Designing a minibinder against a CVNH domain protein

The target is a CVNH domain-containing protein from Rhodobacterales, and the sequence we use may be just one domain of it. The binding site consists almost entirely of loops, with several arginines among small polar and nonpolar residues.

Target sequence: MQRIAMVLFAALAGSAHADGFGFETPSGNIYCNGHLQGGAVVSCSIVVRNGPVARPKPASCAGTWGHSFTVSETGPARMECLGKPPRRVGYTDKAPYGVTGEFGRITCQSERTGFQCRNASGHGFFLSRRKQTLF

Our 90-residue binder starts as: MSPLEKFEEKLDDDEVYSVTLSNGKEILFAPEVDKEKNEVEVYASPQKLSDEEVKELAEKVKEYLKEKFGINLKVKKIDNDKAKIVYELA

Predicted complex (target, then binder):
Amino acid sequence: MQRIAMVLFAALAGSAHADGFGFETPSGNIYCNGHLQGGAVVSCSIVVRNGPVARPKPASCAGTWGHSFTVSETGPARMECLGKPPRRVGYTDKAPYGVTGEFGRITCQSERTGFQCRNASGHGFFLSRRKQTLF
Amino acid sequence: MSPLEKFEEKLDDDEVYSVTLSNGKEILFAPEVDKEKNEVEVYASPQKLSDEEVKELAEKVKEYLKEKFGINLKVKKIDNDKAKIVYELA
């Protein structure tokens, strides 16, 4: 009786955010996180890349460019300016190749050729080591 | 078929590998074959490394590629600012 109540209480106290999520592709080179409530958002980052950026680095970005992409349920996806280069996070949740995930009205697909998210407006991004696209 | 061509055929376009430096830093990397220059270019995690760390990285990547793919390489050039190491056949 005592051990059941105390364990559940302690676990719940530390994790009030059941909405947030994080996962990575099998190699860990692409990782994503986001939330569902208030309209879903998915942000993904790629660590090692050797292809061209999807959009030129803006003058307003003093940091790292070409590594981080965000999409909401509607409207265009965007690239993020990072203060530091990304490093592998090491999420325990994986997006195995061939799997599709749904995050509200955002659909993401993991393939050996790359990782893609698309929203209800048909906007999104595709990421691989060699290619990145905003569409 | 040349050693570089044999090596290139073993590579998956989207595969990324890792080594761990002696200080515990995990570095992701991916090799690319440049057949015109007879080089292997290695692109690594973009974090800035010390001169000692990047030399260790270059050696650990060399040994990793020898062990996993059977290719013998030597370091030709290190471009730490671009997180890139260039190798040639040993």

All structures here are models, and every effect on binding is an estimate that no experiment has tested. Each mutant alters the binder and is compared with the working design, the best one so far, which at first is the starting sequence.

1. We begin with histidine in place of Val16 and glutamate in place of Gln47. Predicted binding is far weaker. Val16 had rested against target Asn29 and Val48, and Gln47 against target Arg87. Histidine may be too large and polar for the valine's spot, but the mutant cannot be placed reliably on the target, so this is a guess.

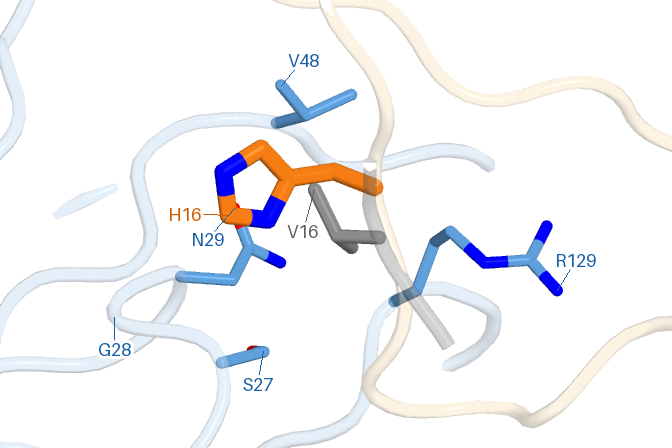
Histidine in place of Val16 near target Asn29 and Val48, with the old side chain gray, the new one orange and target residues blue, as in all close-ups. These views use one predicted model apiece and draw its polar contacts as dashes; the description keeps to bonds found in a majority of the models.

2. Tryptophan in place of both Asp14 and Gln47 is predicted to diminish binding sharply. Asp14 had only grazed target Arg112 and Arg129. No trustworthy complex emerges, and we can only suspect that these loops cannot accommodate such bulky rings.

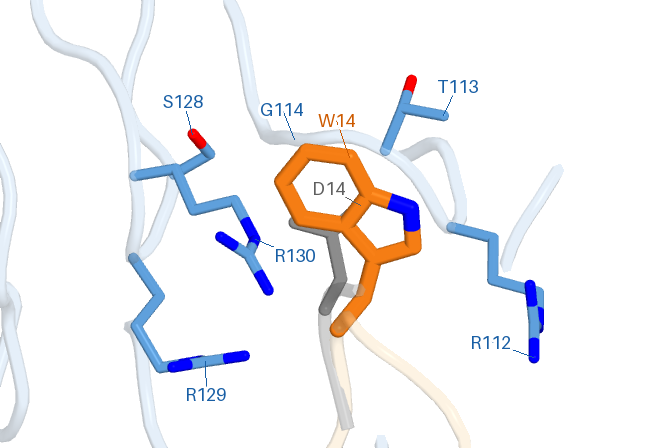
Tryptophan in place of Asp14, near target Arg112, Thr113 and Arg129.

3. With glutamate in place of Asp14 and arginine in place of Leu28, the mutant comes out far behind in the prediction. Its position on the target is again uncertain. Leu28, on the binder's second strand, had lain against target Val47 and Arg88, where a positive charge would plausibly be unwelcome.

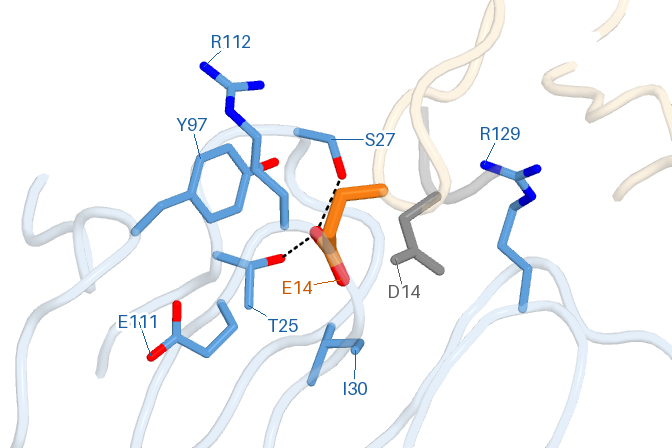
Glutamate in place of Asp14, near target Ser27, Tyr97 and Arg112.

4. Next come methionine in place of Leu28 and glutamate in place of Gln47, and predicted binding is stronger. Methionine keeps the contacts with target Val47 and Arg88, while Glu47 turns a simple touch with target Arg87 into a salt bridge, a pairing of opposite charges. Either could supply the gain, and both enter the working design. In hindsight, histidine looks the likelier problem in mutant 1.

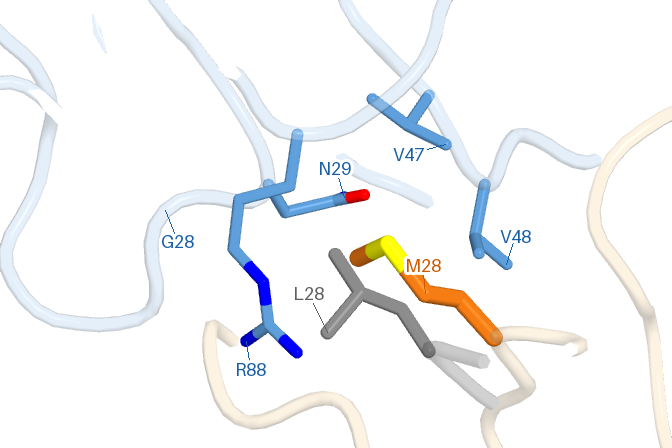
Methionine in place of Leu28, beside target Val47 and Arg88.

5. Glutamate in place of Asp12, with tyrosine in place of Phe29, is predicted to diminish binding. Asp12, in an acidic binder loop, had a salt bridge to target Arg112 and a backbone hydrogen bond to target Arg129. The longer glutamate holds neither, suggesting that reach matters as well as charge. Tyr29 skims target Val48 as phenylalanine did, and the binder's Glu47 loses its salt bridge.

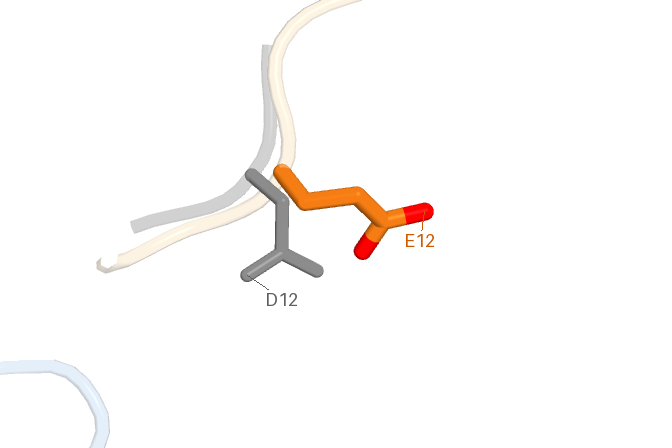
Glutamate in place of Asp12, with the old binder laid onto the new pose and no target residue near enough to draw.

6. For aspartate in place of Ser18 and valine in place of Ser45, predicted binding is much weaker. Yet Asp18 gains a salt bridge to target Arg88, and Val45 settles against target Val47 and Val48. The cost seems to fall next door, where binder Pro46 leaves target His67 and Pro85, and Glu47 leaves target Arg87.

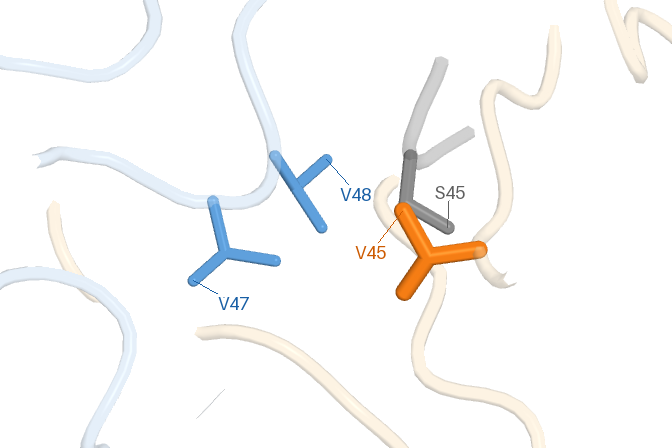
Valine in place of Ser45, beside target Val47 and Val48.

7. Arginine in place of both Glu15 and Pro31 comes out far behind in the prediction. Glu15 had a backbone hydrogen bond to target Arg129, which Pro31 lightly touched. Repulsion from that arginine is plausible, though there is no dependable model of the complex to check.

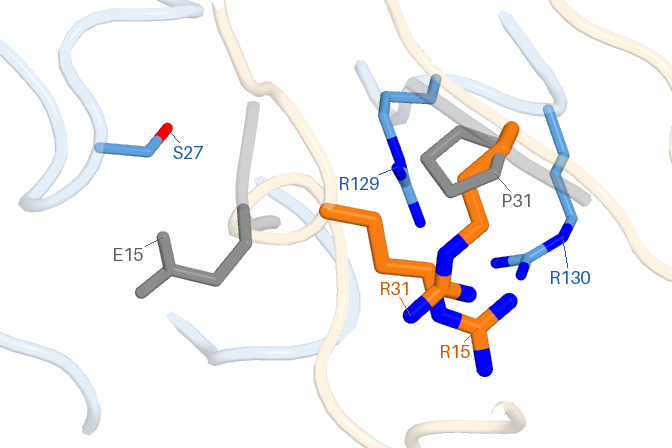
Arginines in place of Glu15 and Pro31, laid onto the earlier design's pose near target Ser27, Arg129 and Arg130.

8. Now we put alanine in place of Asp12 and glycine in place of Met28, and predicted binding is much weaker. Ala12 keeps the backbone bond to target Arg129 but gives up target Arg112. Glycine has no side chain to cover target Val47 and Arg88, and may also loosen the strand.

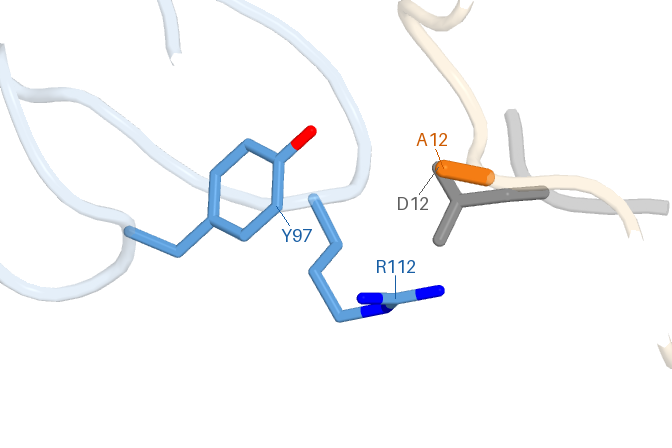
Alanine in place of Asp12, near target Tyr97 and Arg112.

9. Tryptophan in place of Asp12, together with glutamate in place of Ser18, comes out behind in the prediction. The ring lies against target Arg112 and the backbone bond survives, but the salt bridge is gone, as with every replacement of Asp12 so far. Glu18 finds no lasting partner.

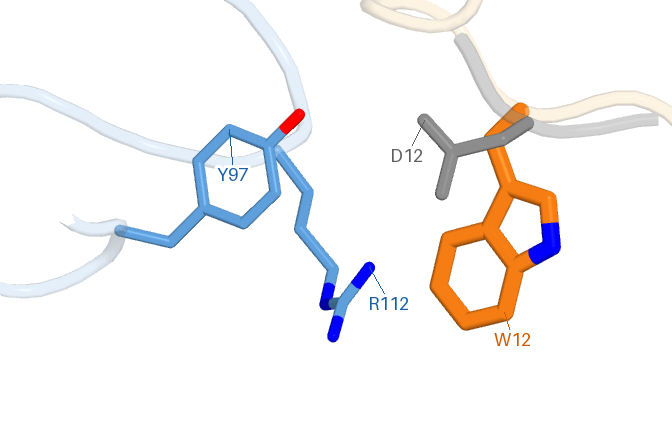
Tryptophan in place of Asp12, near target Tyr97 and Arg112.

10. Alanine in place of Asp14 and lysine in place of Glu32 are predicted to diminish binding greatly. In the working design, Asp14 hydrogen-bonds to target Ser27 and Tyr97; alanine loses those bonds and instead makes a backbone bond with target Arg112. Lys32 still touches target Asn50, but forfeits the hydrogen bond to it and the salt bridge to target Arg130.

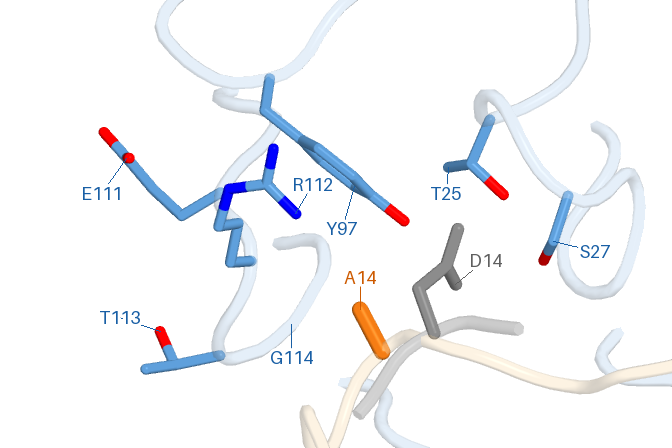
Alanine in place of Asp14, near target Ser27, Tyr97 and Arg112.

11. With arginine in place of both Tyr43 and Ala44, on the third strand, the mutant comes out ahead in the prediction. Tyrosine had only leaned on target Asn50. Arg43 also hydrogen-bonds to it, and binder Glu41 now does too, which may explain the gain. Arg44, like alanine, just brushes target Val48, so its share is unclear. We carry both arginines forward.

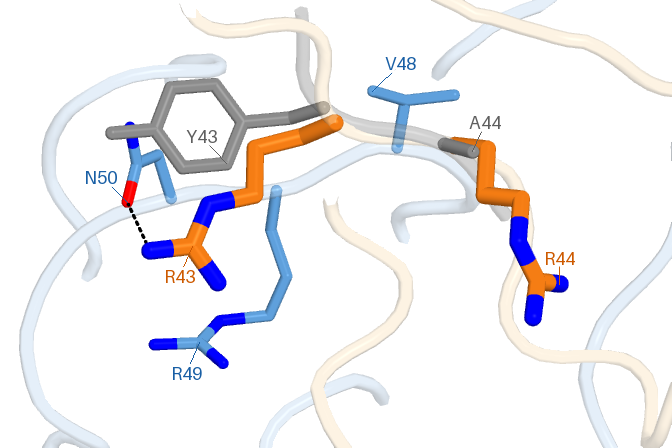
Arginines in place of Tyr43 and Ala44, beside target Val48, Arg49 and Asn50.

12. Predicted binding is weaker with lysine in place of Asp13 and aspartate in place of Glu41. Lys13 retains the backbone bond to target Arg129 but cannot form a salt bridge with target Arg130. Asp41 appears too short to reach target Asn50.

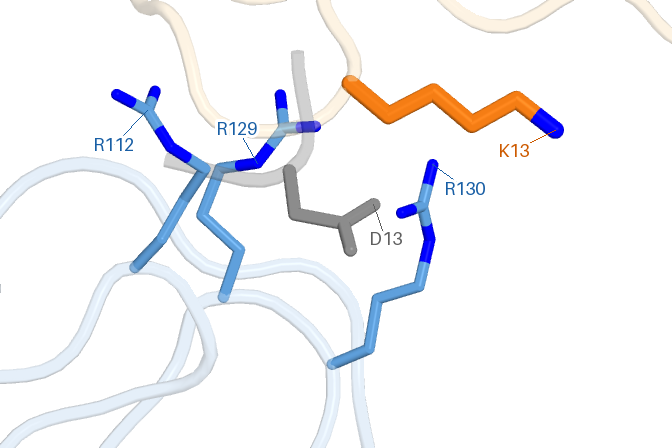
Lysine in place of Asp13, near target Arg129 and Arg130.

13. Leucine in place of Met28, with valine in place of Ile71, is predicted to diminish binding. Leucine meets the same target residues, Val47 and Arg88, and position 71 makes no steady contact either way. Binder Asp14 loses its bonds to target Ser27, but the local contacts do not show why.

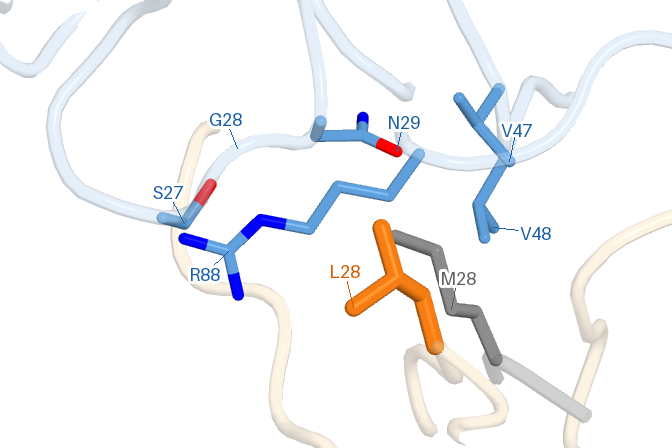
Leucine in place of Met28, near target Val47, Val48 and Arg88.

14. We take leucine in place of Met28 again, now with valine in place of Ala83, and predicted binding is far weaker. Position 83 stays clear of the target, yet binder Glu41 and Arg43 lose their hydrogen bonds to target Asn50. The two leucine mutants hint that methionine suits position 28 better, though each has a second mutation that could disturb the fold.

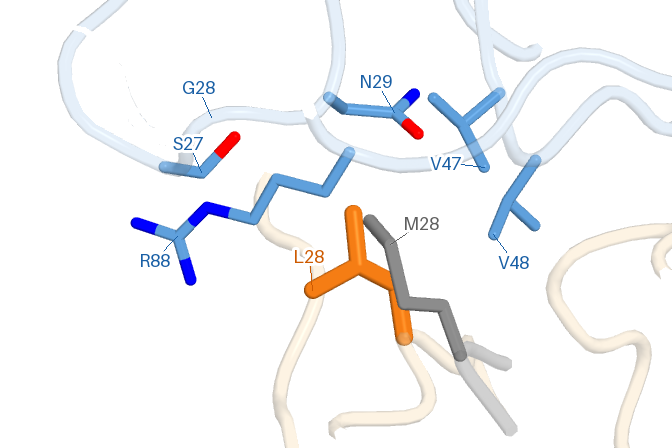
Leucine in place of Met28, with target Asn29, Val47 and Arg88 around it.

15. Tyrosine in place of Glu15 and lysine in place of Glu41 leave the mutant far behind in the prediction. Tyr15 trades the backbone bond to target Arg129 for contact with target Ser27, while neighbouring Asp14 loses its hydrogen bonds to target Ser27 and Tyr97. Lys41 lets go of target Asn50.

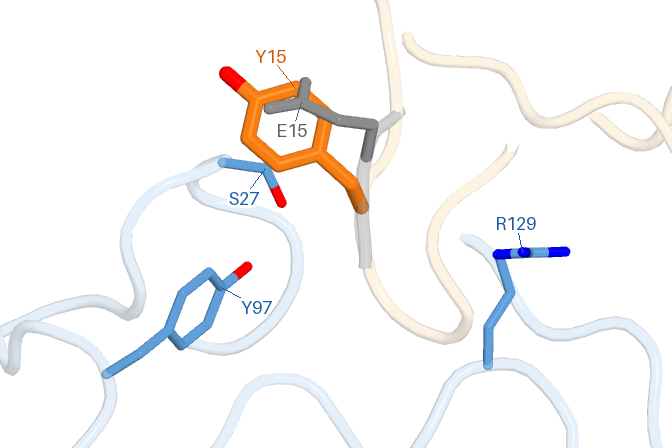
Tyrosine in place of Glu15, near target Ser27, Tyr97 and Arg129.

16. Leucine in place of Asp14, with histidine in place of Glu41, is predicted to diminish binding substantially. Leucine's side chain cannot hydrogen-bond to target Ser27 or Tyr97, and it lies against target Arg112 and Thr113 instead. His41 does not hold target Asn50, and binder Arg43 loses its bond there too, suggesting that Glu41 helps position it.

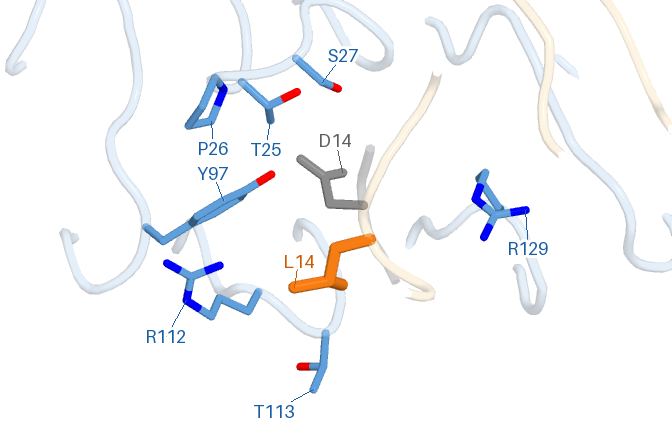
Leucine in place of Asp14, among target Ser27, Tyr97, Arg112 and Thr113.

17. For lysine in place of Arg44 and glycine in place of Pro46, predicted binding is much weaker. Lysine keeps the faint touch on target Val48. Proline had nestled against target His67 and Pro86, whereas glycine only grazes target Pro85 and probably makes the loop floppier. Binder Glu41 also loses its bond to target Asn50.

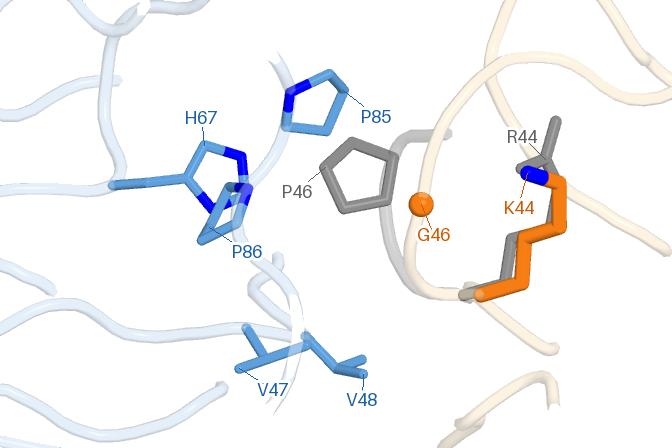
Glycine in place of Pro46 and lysine in place of Arg44, near target Val48, His67 and Pro86.

18. Tyrosine in place of Glu41 and alanine in place of Glu47 come out far behind in the prediction. Tyr41 scarcely reaches target Asn50, and binder Glu32 loses its hydrogen bond there as well. Alanine gives up the salt bridge to target Arg87, so both ends of this strand lose a polar anchor.

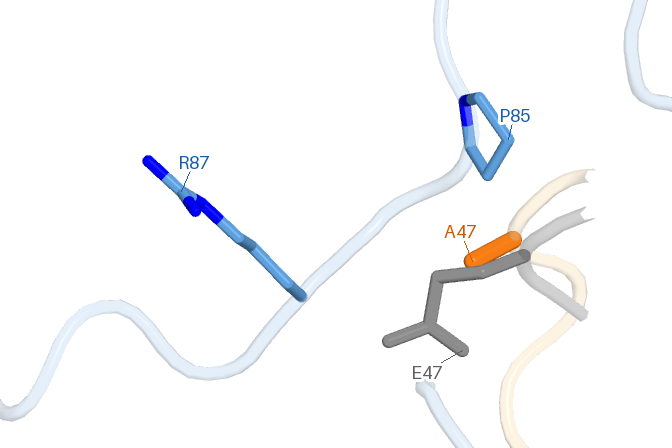
Alanine in place of Glu47, near target Pro85 and Arg87.

The best design overall is mutant 11, which carries Met28, Arg43, Arg44 and Glu47. Its modelled interface is confident, and its predicted binding is far stronger than that of the starting design.

Final sequence: MSPLEKFEEKLDDDEVYSVTLSNGKEIMFAPEVDKEKNEVEVRRSPEKLSDEEVKELAEKVKEYLKEKFGINLKVKKIDNDKAKIVYELA

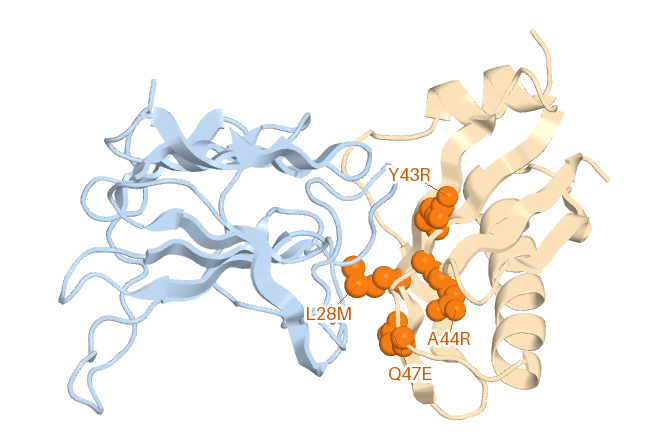
The final complex, with the target pale blue, the binder pale orange and the side chains that differ from the start as orange spheres.

So what does this target want? Mutations always came in pairs, so preferences at single positions are inferences. The predictions favor acids facing the target's arginines: binder Asp12 for Arg112, Asp13 and Glu32 for Arg130, and Glu47 for Arg87. They favor a short aspartate at binder position 14 for target Ser27 and Tyr97, within an acidic loop whose backbone holds target Arg129. Around target Asn50 they favor long hydrogen-bonding side chains, the binder's Glu32, Glu41 and Arg43.

The nonpolar contacts they favor are binder Val16 against target Asn29 and Val48, Met28 against target Val47 and Arg88, Ala30 against target Arg129, and Pro46 against target His67 and Pro86. They disfavor positive charges or bulky rings in the acidic loop, changes in the length of its acids or of Glu41, glycine at positions 28 and 46, and new contacts that come at the expense of existing ones.